# Editing a nanobody against formylmethanofuran dehydrogenase

An arginine sat in a target loop, just past a strand's phenylalanine, offering a binder both charge and a long surface to lean on. The target was formylmethanofuran dehydrogenase from Methanomicrobia, possibly a single domain of it. All structures and binding effects here were computed, and none was measured.

Target sequence: MAGDEMRIVTFRDIFQSEAQEMGRYSQEYQDLSAVVRLDQLDMKRLGLKDGQRVAVEGDSGTVVVTARTSDESPHPGVALMPNSPWSNRLVPEETDESRIPEFKNLKGRIVATEEKVKPISELLEELKG

Starting nanobody: EVQLVESGGGLVQPGGSLRLSCAASGRTSSIGTMAWFRQAPGQEREFVAGIILVVDYLLYADSVRGRFTNSRDNSKNTLYLQMNSLRAEDTAVYYCAATREVYISPRSLQKAELYWGQGTLVTVSS

Backbone model:
Amino acid sequence: MAGDEMRIVTFRDIFQSEAQEMGRYSQEYQDLSAVVRLDQLDMKRLGLKDGQRVAVEGDSGTVVVTARTSDESPHPGVALMPNSPWSNRLVPEETDESRIPEFKNLKGRIVATEEKVKPISELLEELKG
Amino acid sequence: EVQLVESGGGLVQPGGSLRLSCAASGRTSSIGTMAWFRQAPGQEREFVAGIILVVDYLLYADSVRGRFTNSRDNSKNTLYLQMNSLRAEDTAVYYCAATREVYISPRSLQKAELYWGQGTLVTVSS
Repeated sequence: MAGDEMRIVTFRDIFQSEAQEMGRYSQEYQDLSAVVRLDQLDMKRLGLKDGQRVAVEGDSGTVVVTARTSDESPHPGVALMPNSPWSNRLVPEETDESRIPEFKNLKGRIVATEEKVKPISELLEELKG
Repeated sequence: EVQLVESGGGLVQPGGSLRLSCAASGRTSSIGTMAWFRQAPGQEREFVAGIILVVDYLLYADSVRGRFTNSRDNSKNTLYLQMNSLRAEDTAVYYCAATREVYISPRSLQKAELYWGQGTLVTVSS
């Protein structure tokens, strides 16, 4: 059933940026980057639990990340993802030359998966091809 | 590119309330996050409250949670901070800030490069 489309908004995280500077191939960077944060109501509606692997399926691509529950503020219908090589798999390649906002506002479906999160080396190899 | 103008500061007794306003102008369509910071004499500027405009995601420092409320006027790019149950330690210059980025944590906002307003003084004194 593909009726669970969500908005996906990307964000910056200082700890993610610091981990990238220390080693972008590290597990720490992957753990901070390859995530999607979902509102508690969306987690329940989609049948997901904190820590579960999910595929985020957009018009431009699909990426597997770890779902995390957000509880600071309600944001039903909107998924939050760090800017990263993982979230970039969802971004259309065409870009407006006057792109002003530093964040992305995308659409996609979020479904449970048994596939694993791809390490950054694998993501980078696919860009070469 | 973005100009921020705060207003609403003043002198109030402990337990009182104030409402601060921050009017944004200029290239406001590119703003991802707006926030309030404050600075007491001899202290570093510290995060108070924030809002991610595209989703109305609200952030609060632990010291103000439950007492302060962010809100905004959709039509005017104006951010409000309702401050209730004010305490002497809330005395500070309050600054409005904005960025094109989206930040979902106070710690990240504390270290972000931001556009700043001029500040408005809040004094809580018995």

Numbering ran sequentially along each chain, without an antibody scheme. Each step edited the baseline, the best design so far, and was compared with it.

## Step 1: Val54Glu and Arg100Ser

Introduced into the binder, Val54Glu and Arg100Ser were a predicted setback for binding. In CDR2, position 54 traded contact with target Val9 and Phe103 for contact with Lys104 and a salt bridge to Arg7. In CDR3, position 100 lost its faint target contacts, and binder Glu101 left target Glu102. Either edit could have been responsible.

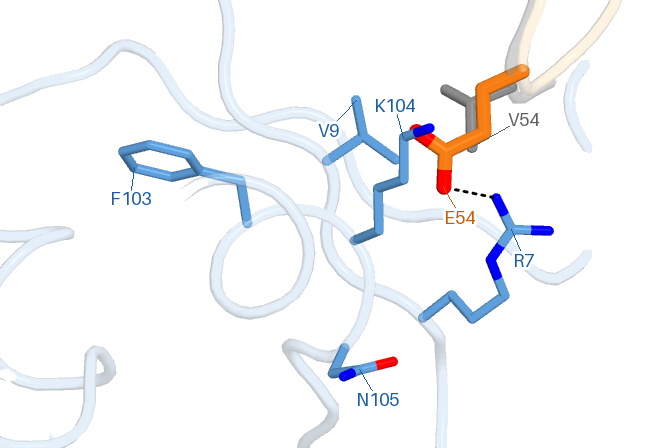
Val54Glu near target Arg7, Val9 and Phe103, with the old side chain gray, the new one orange and target residues blue. Only one of the repeated predictions is pictured each time, with dashes for its possible hydrogen bonds; the text counts only contacts that most of the models share.

## Step 2: Gly32Ala and Ser108Ile

Carrying Gly32Ala and Ser108Ile, the binder formed a far weaker predicted interaction, with no reliable placement. Its CDR1 glycine had only grazed target Phe103, whereas Ser108 in CDR3 had hydrogen-bonded to the backbone of target Ile14. Isoleucine's side chain could not make that bond, a plausible cause.

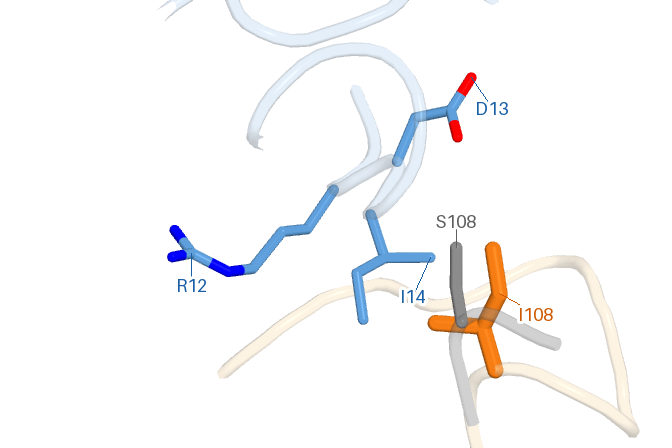
Ser108Ile beside target Arg12, Asp13 and Ile14.

## Step 3: Asp56Arg and Ile104Met

Predicted binding for the Asp56Arg, Ile104Met variant was lower than the baseline's. Binder position 56 reversed its charge and stopped brushing target Ser73. The methionine in CDR3 kept contact with target Phe11 and reached Leu80, so the contacts did not readily explain the decline.

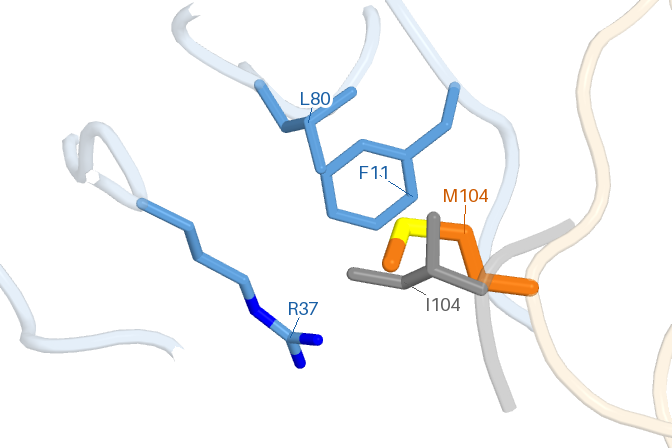
Ile104Met with target Phe11, Arg37 and Leu80.

## Step 4: Ser105Glu and Ser108Asn

Together, Ser105Glu and Ser108Asn were about neutral for predicted binding and were not kept. Binder Asn108 preserved the bond to target Ile14's backbone, added one to Asp13 and touched Phe15. Binder Glu105 paired with target Arg37 but lay near the like-charged Asp13, which the serine had only skimmed. Repulsion may have offset the gains.

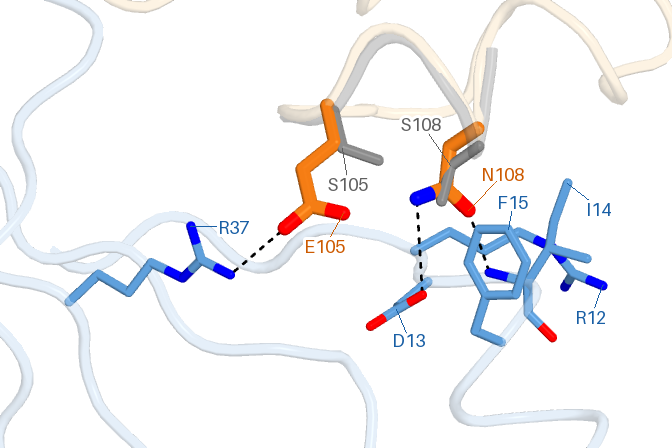
Ser108Asn and Ser105Glu among target Asp13, Ile14, Phe15 and Arg37.

## Step 5: Leu59His and Val102Ile

With Leu59His and Val102Ile, predicted binding was far weaker and the docking uncertain. Binder Leu59 had scarcely met target Glu72. Binder Val102 had nestled against target Phe11 and Phe103 while pairing backbones with Arg12, so a larger residue may have disturbed a close fit.

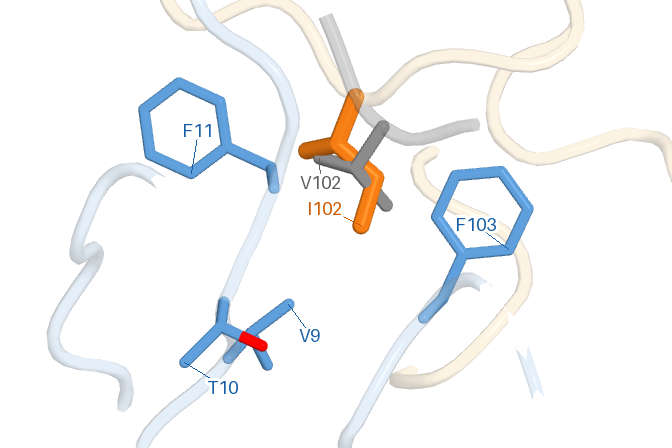
Val102Ile near target Val9, Phe11 and Phe103.

## Step 6: Glu101Val and Ser108Ile

Binding for the Glu101Val, Ser108Ile variant was computed to be far below the baseline's, without a dependable binding position. The binder gave up the acid that paired with target Arg12 and the hydroxyl that bonded to Ile14. Ser108Ile had now featured in both this drop and step 2, strengthening suspicion of it.

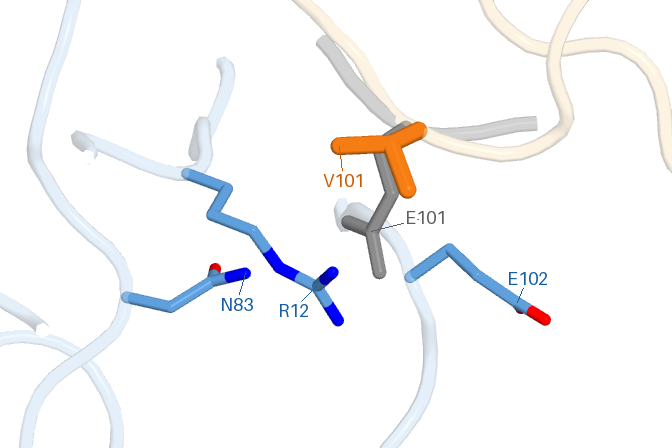
Glu101Val near target Arg12 and Glu102.

## Step 7: Ser30Trp and Glu101Arg

Ser30Trp and Glu101Arg were a large predicted setback. The CDR1 tryptophan, like the serine, merely brushed target Ile100. Binder Arg101 and Arg100 both formed salt bridges with target Glu102, but Arg101 now faced the positive target Arg12. Pairing with Arg12 apparently mattered more.

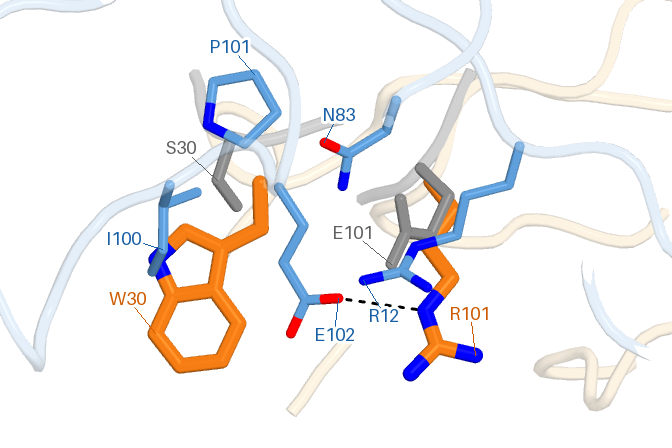
Glu101Arg and Ser30Trp with target Arg12, Ile100 and Glu102.

## Step 8: Val55Tyr and Ile104Tyr

Carrying Val55Tyr and Ile104Tyr, the binder had a far weaker modelled interaction and could not be placed with confidence. The original side chains had rested on target Val78 and Phe11, respectively. Either hydrophobic spot may have lacked room for a ring with a polar tip.

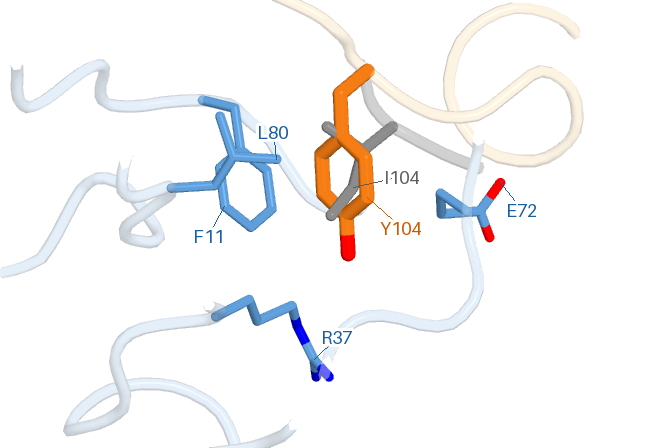
Ile104Tyr near target Phe11, Arg37 and Leu80.

## Step 9: Val54Glu, Val55Ile and Asp56Ser

Predicted binding for the Val54Glu, Val55Ile, Asp56Ser variant was higher, making it the new baseline. Binder Glu54 left target Val9 and bridged to Arg7, this time retaining Phe103. Binder Ile55 stayed on target Val78, perhaps covering it better, and Ser56 still only grazed Ser73. Since step 1 had the same salt bridge, the accompanying edits probably mattered.

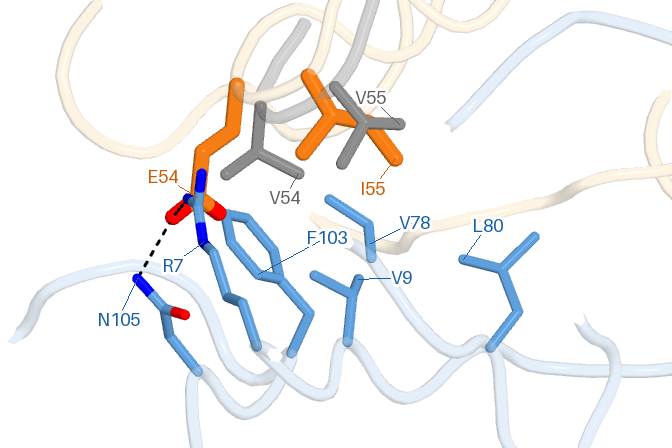
Val54Glu and Val55Ile with target Arg7, Val9, Val78 and Phe103.

## Step 10: Ile55Thr and Tyr57Asn

Introducing Ile55Thr and Tyr57Asn was a large setback for computed binding and left no credible docked arrangement. Binder Ile55 had covered target Val78, while the CDR2 tyrosine had spanned Glu72, Ser73, His75 and Leu80. Smaller, polar replacements likely buried too little of this surface.

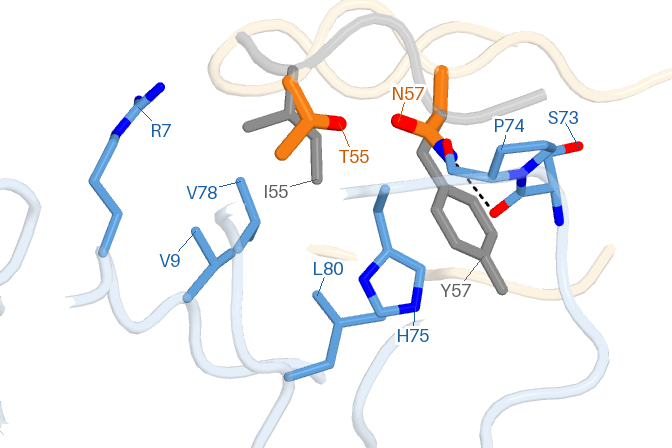
Tyr57Asn and Ile55Thr near target Ser73, His75, Val78 and Leu80.

## Step 11: Ser105Asp and Lys111Arg

Carrying Ser105Asp and Lys111Arg, the binder formed a stronger predicted interaction and became the baseline. In CDR3, Arg111 leaned on target Ile14 and paired with Glu18, as the lysine had. Binder Asp105 brushed target Phe15, where serine had made no lasting contact. Arginine's broader charged group may have suited this helix, though the contacts changed little.

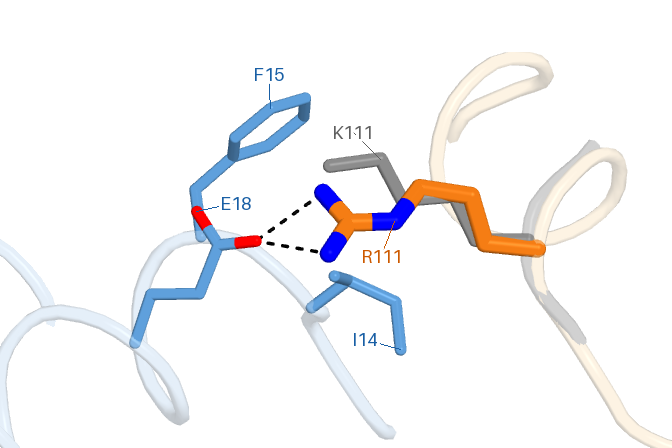
Lys111Arg beside target Ile14, Phe15 and Glu18.

## Step 12: Tyr57Arg and Tyr103Leu

Expected binding for the Tyr57Arg, Tyr103Leu variant was far lower. Binder Leu103 still lay against target Arg12, but Arg57 kept only Glu72 of the tyrosine's partners. The binder shifted, making some new contacts but losing the links from its Leu58 backbone to target Ser73 and its framework Arg65 to target Glu72. The ring had perhaps held this region in place.

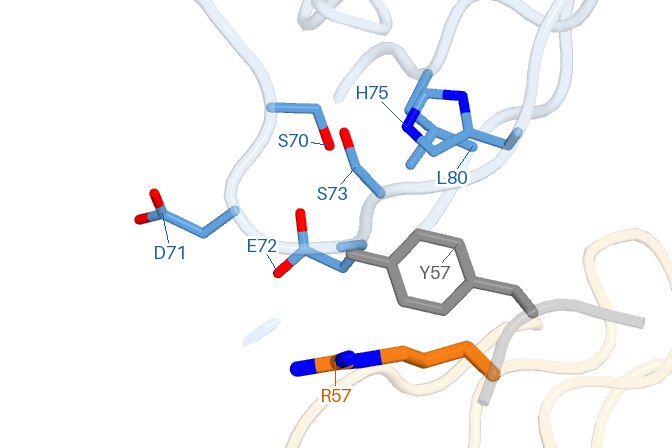
Tyr57Arg with target Glu72, Ser73, His75 and Leu80.

## Step 13: Tyr57Ile and Ser108Phe

Tyr57Ile and Ser108Phe set predicted binding far back, leaving the binder's position unresolved. Isoleucine lacked the flat ring that had lain along the target loop from Glu72 to His75, and phenylalanine lacked a hydroxyl for target Ile14's backbone. Either loss might have sufficed.

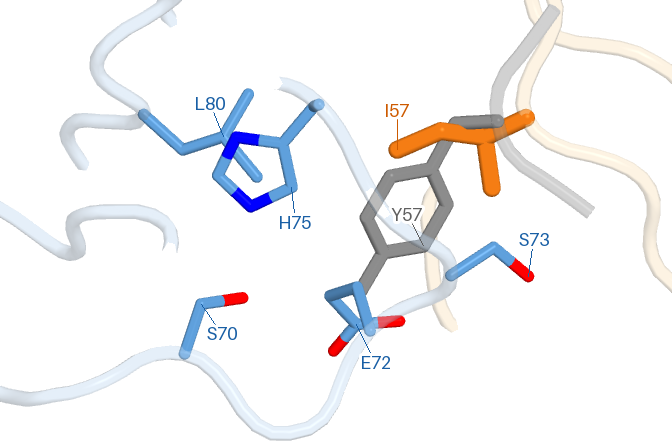
Tyr57Ile near target Glu72, Ser73, His75 and Leu80.

## Step 14: Tyr57Leu, Arg100His and Val102Ala

With Tyr57Leu, Arg100His and Val102Ala, the modelled interaction was far weaker. Binder Leu57 reached only target Ser73, and the bridge from binder Arg65 to target Glu72 disappeared. Binder Ala102 retained its contacts with target Phe11 and Arg12, and position 100 engaged nothing steadily before or after. The missing tyrosine was the likeliest cause.

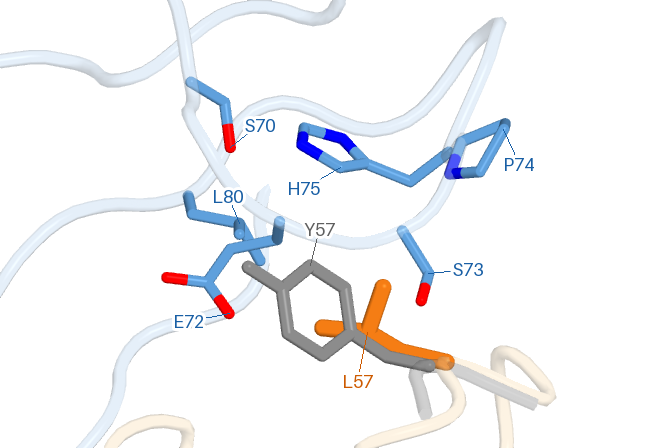
Tyr57Leu beside target Glu72, Ser73, His75 and Leu80.

## Step 15: Gly32Ala and Ile52Val

Predicted binding for the Gly32Ala, Ile52Val variant was higher, and both edits were kept. Neither binder position held a persistent target contact before or after, so contacts did not explain the gain; subtle shaping of CDR1 or CDR2 was possible. Ala32's acceptability here further implicated Ser108Ile in step 2.

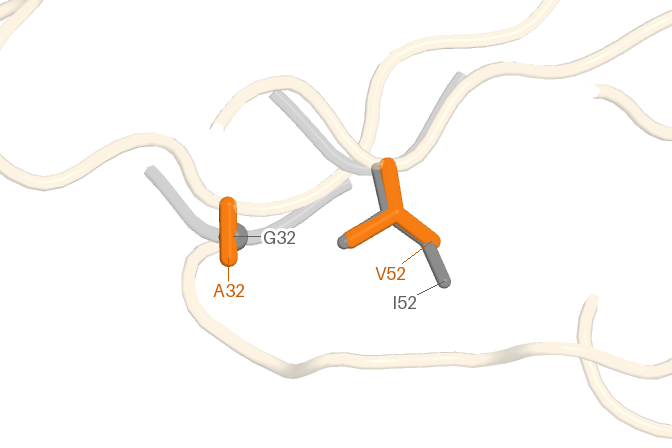
Gly32Ala and Ile52Val, with no target residue close enough to be drawn.

## The final design and the target's preferences

The best design carried Gly32Ala, Ile52Val, Val54Glu, Val55Ile, Asp56Ser, Ser105Asp and Lys111Arg. It was predicted to bind far better than the starting nanobody, with a confidently modelled interface.

Final nanobody: EVQLVESGGGLVQPGGSLRLSCAASGRTSSIATMAWFRQAPGQEREFVAGIVLEISYLLYADSVRGRFTNSRDNSKNTLYLQMNSLRAEDTAVYYCAATREVYIDPRSLQRAELYWGQGTLVTVSS

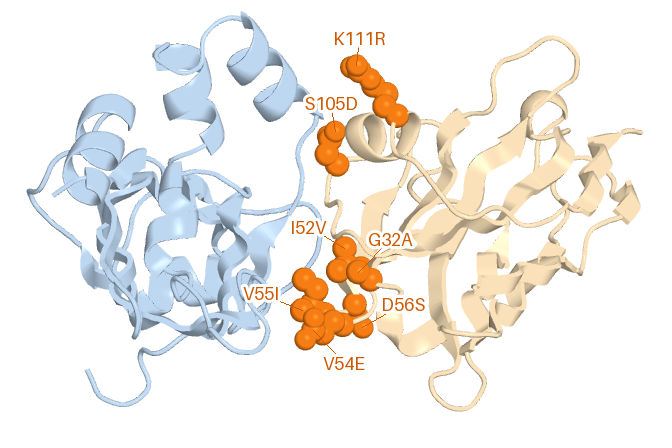
The final complex, with the target pale blue, the binder pale orange and side chains that differ from the start as orange spheres.

Because edits always came in groups, individual preferences remained inferences. In CDR2, the predictions favored tyrosine at 57 across the target's Glu72–His75 loop and Leu80, an aliphatic residue at 55 on target Val78, and glutamate at 54 facing target Arg7 when accompanied by Ile55 and Ser56. The binder's Leu58 backbone and framework Arg65 held that same target loop.

In CDR3, they favored an acid at 101 for target Arg12, compact aliphatic residues at 102 and 104 around target Phe11, a small hydrogen-bond donor at 108 for target Ile14's backbone, and a base at 111 for target Glu18. Binder Tyr103 and Arg107 added packing on target Arg12 and Phe15, respectively.

The predictions argued against replacing binder Tyr57, removing or reversing the charge at 101, putting hydrophobic residues at 108, and enlarging 102 or introducing tyrosines at 55 and 104.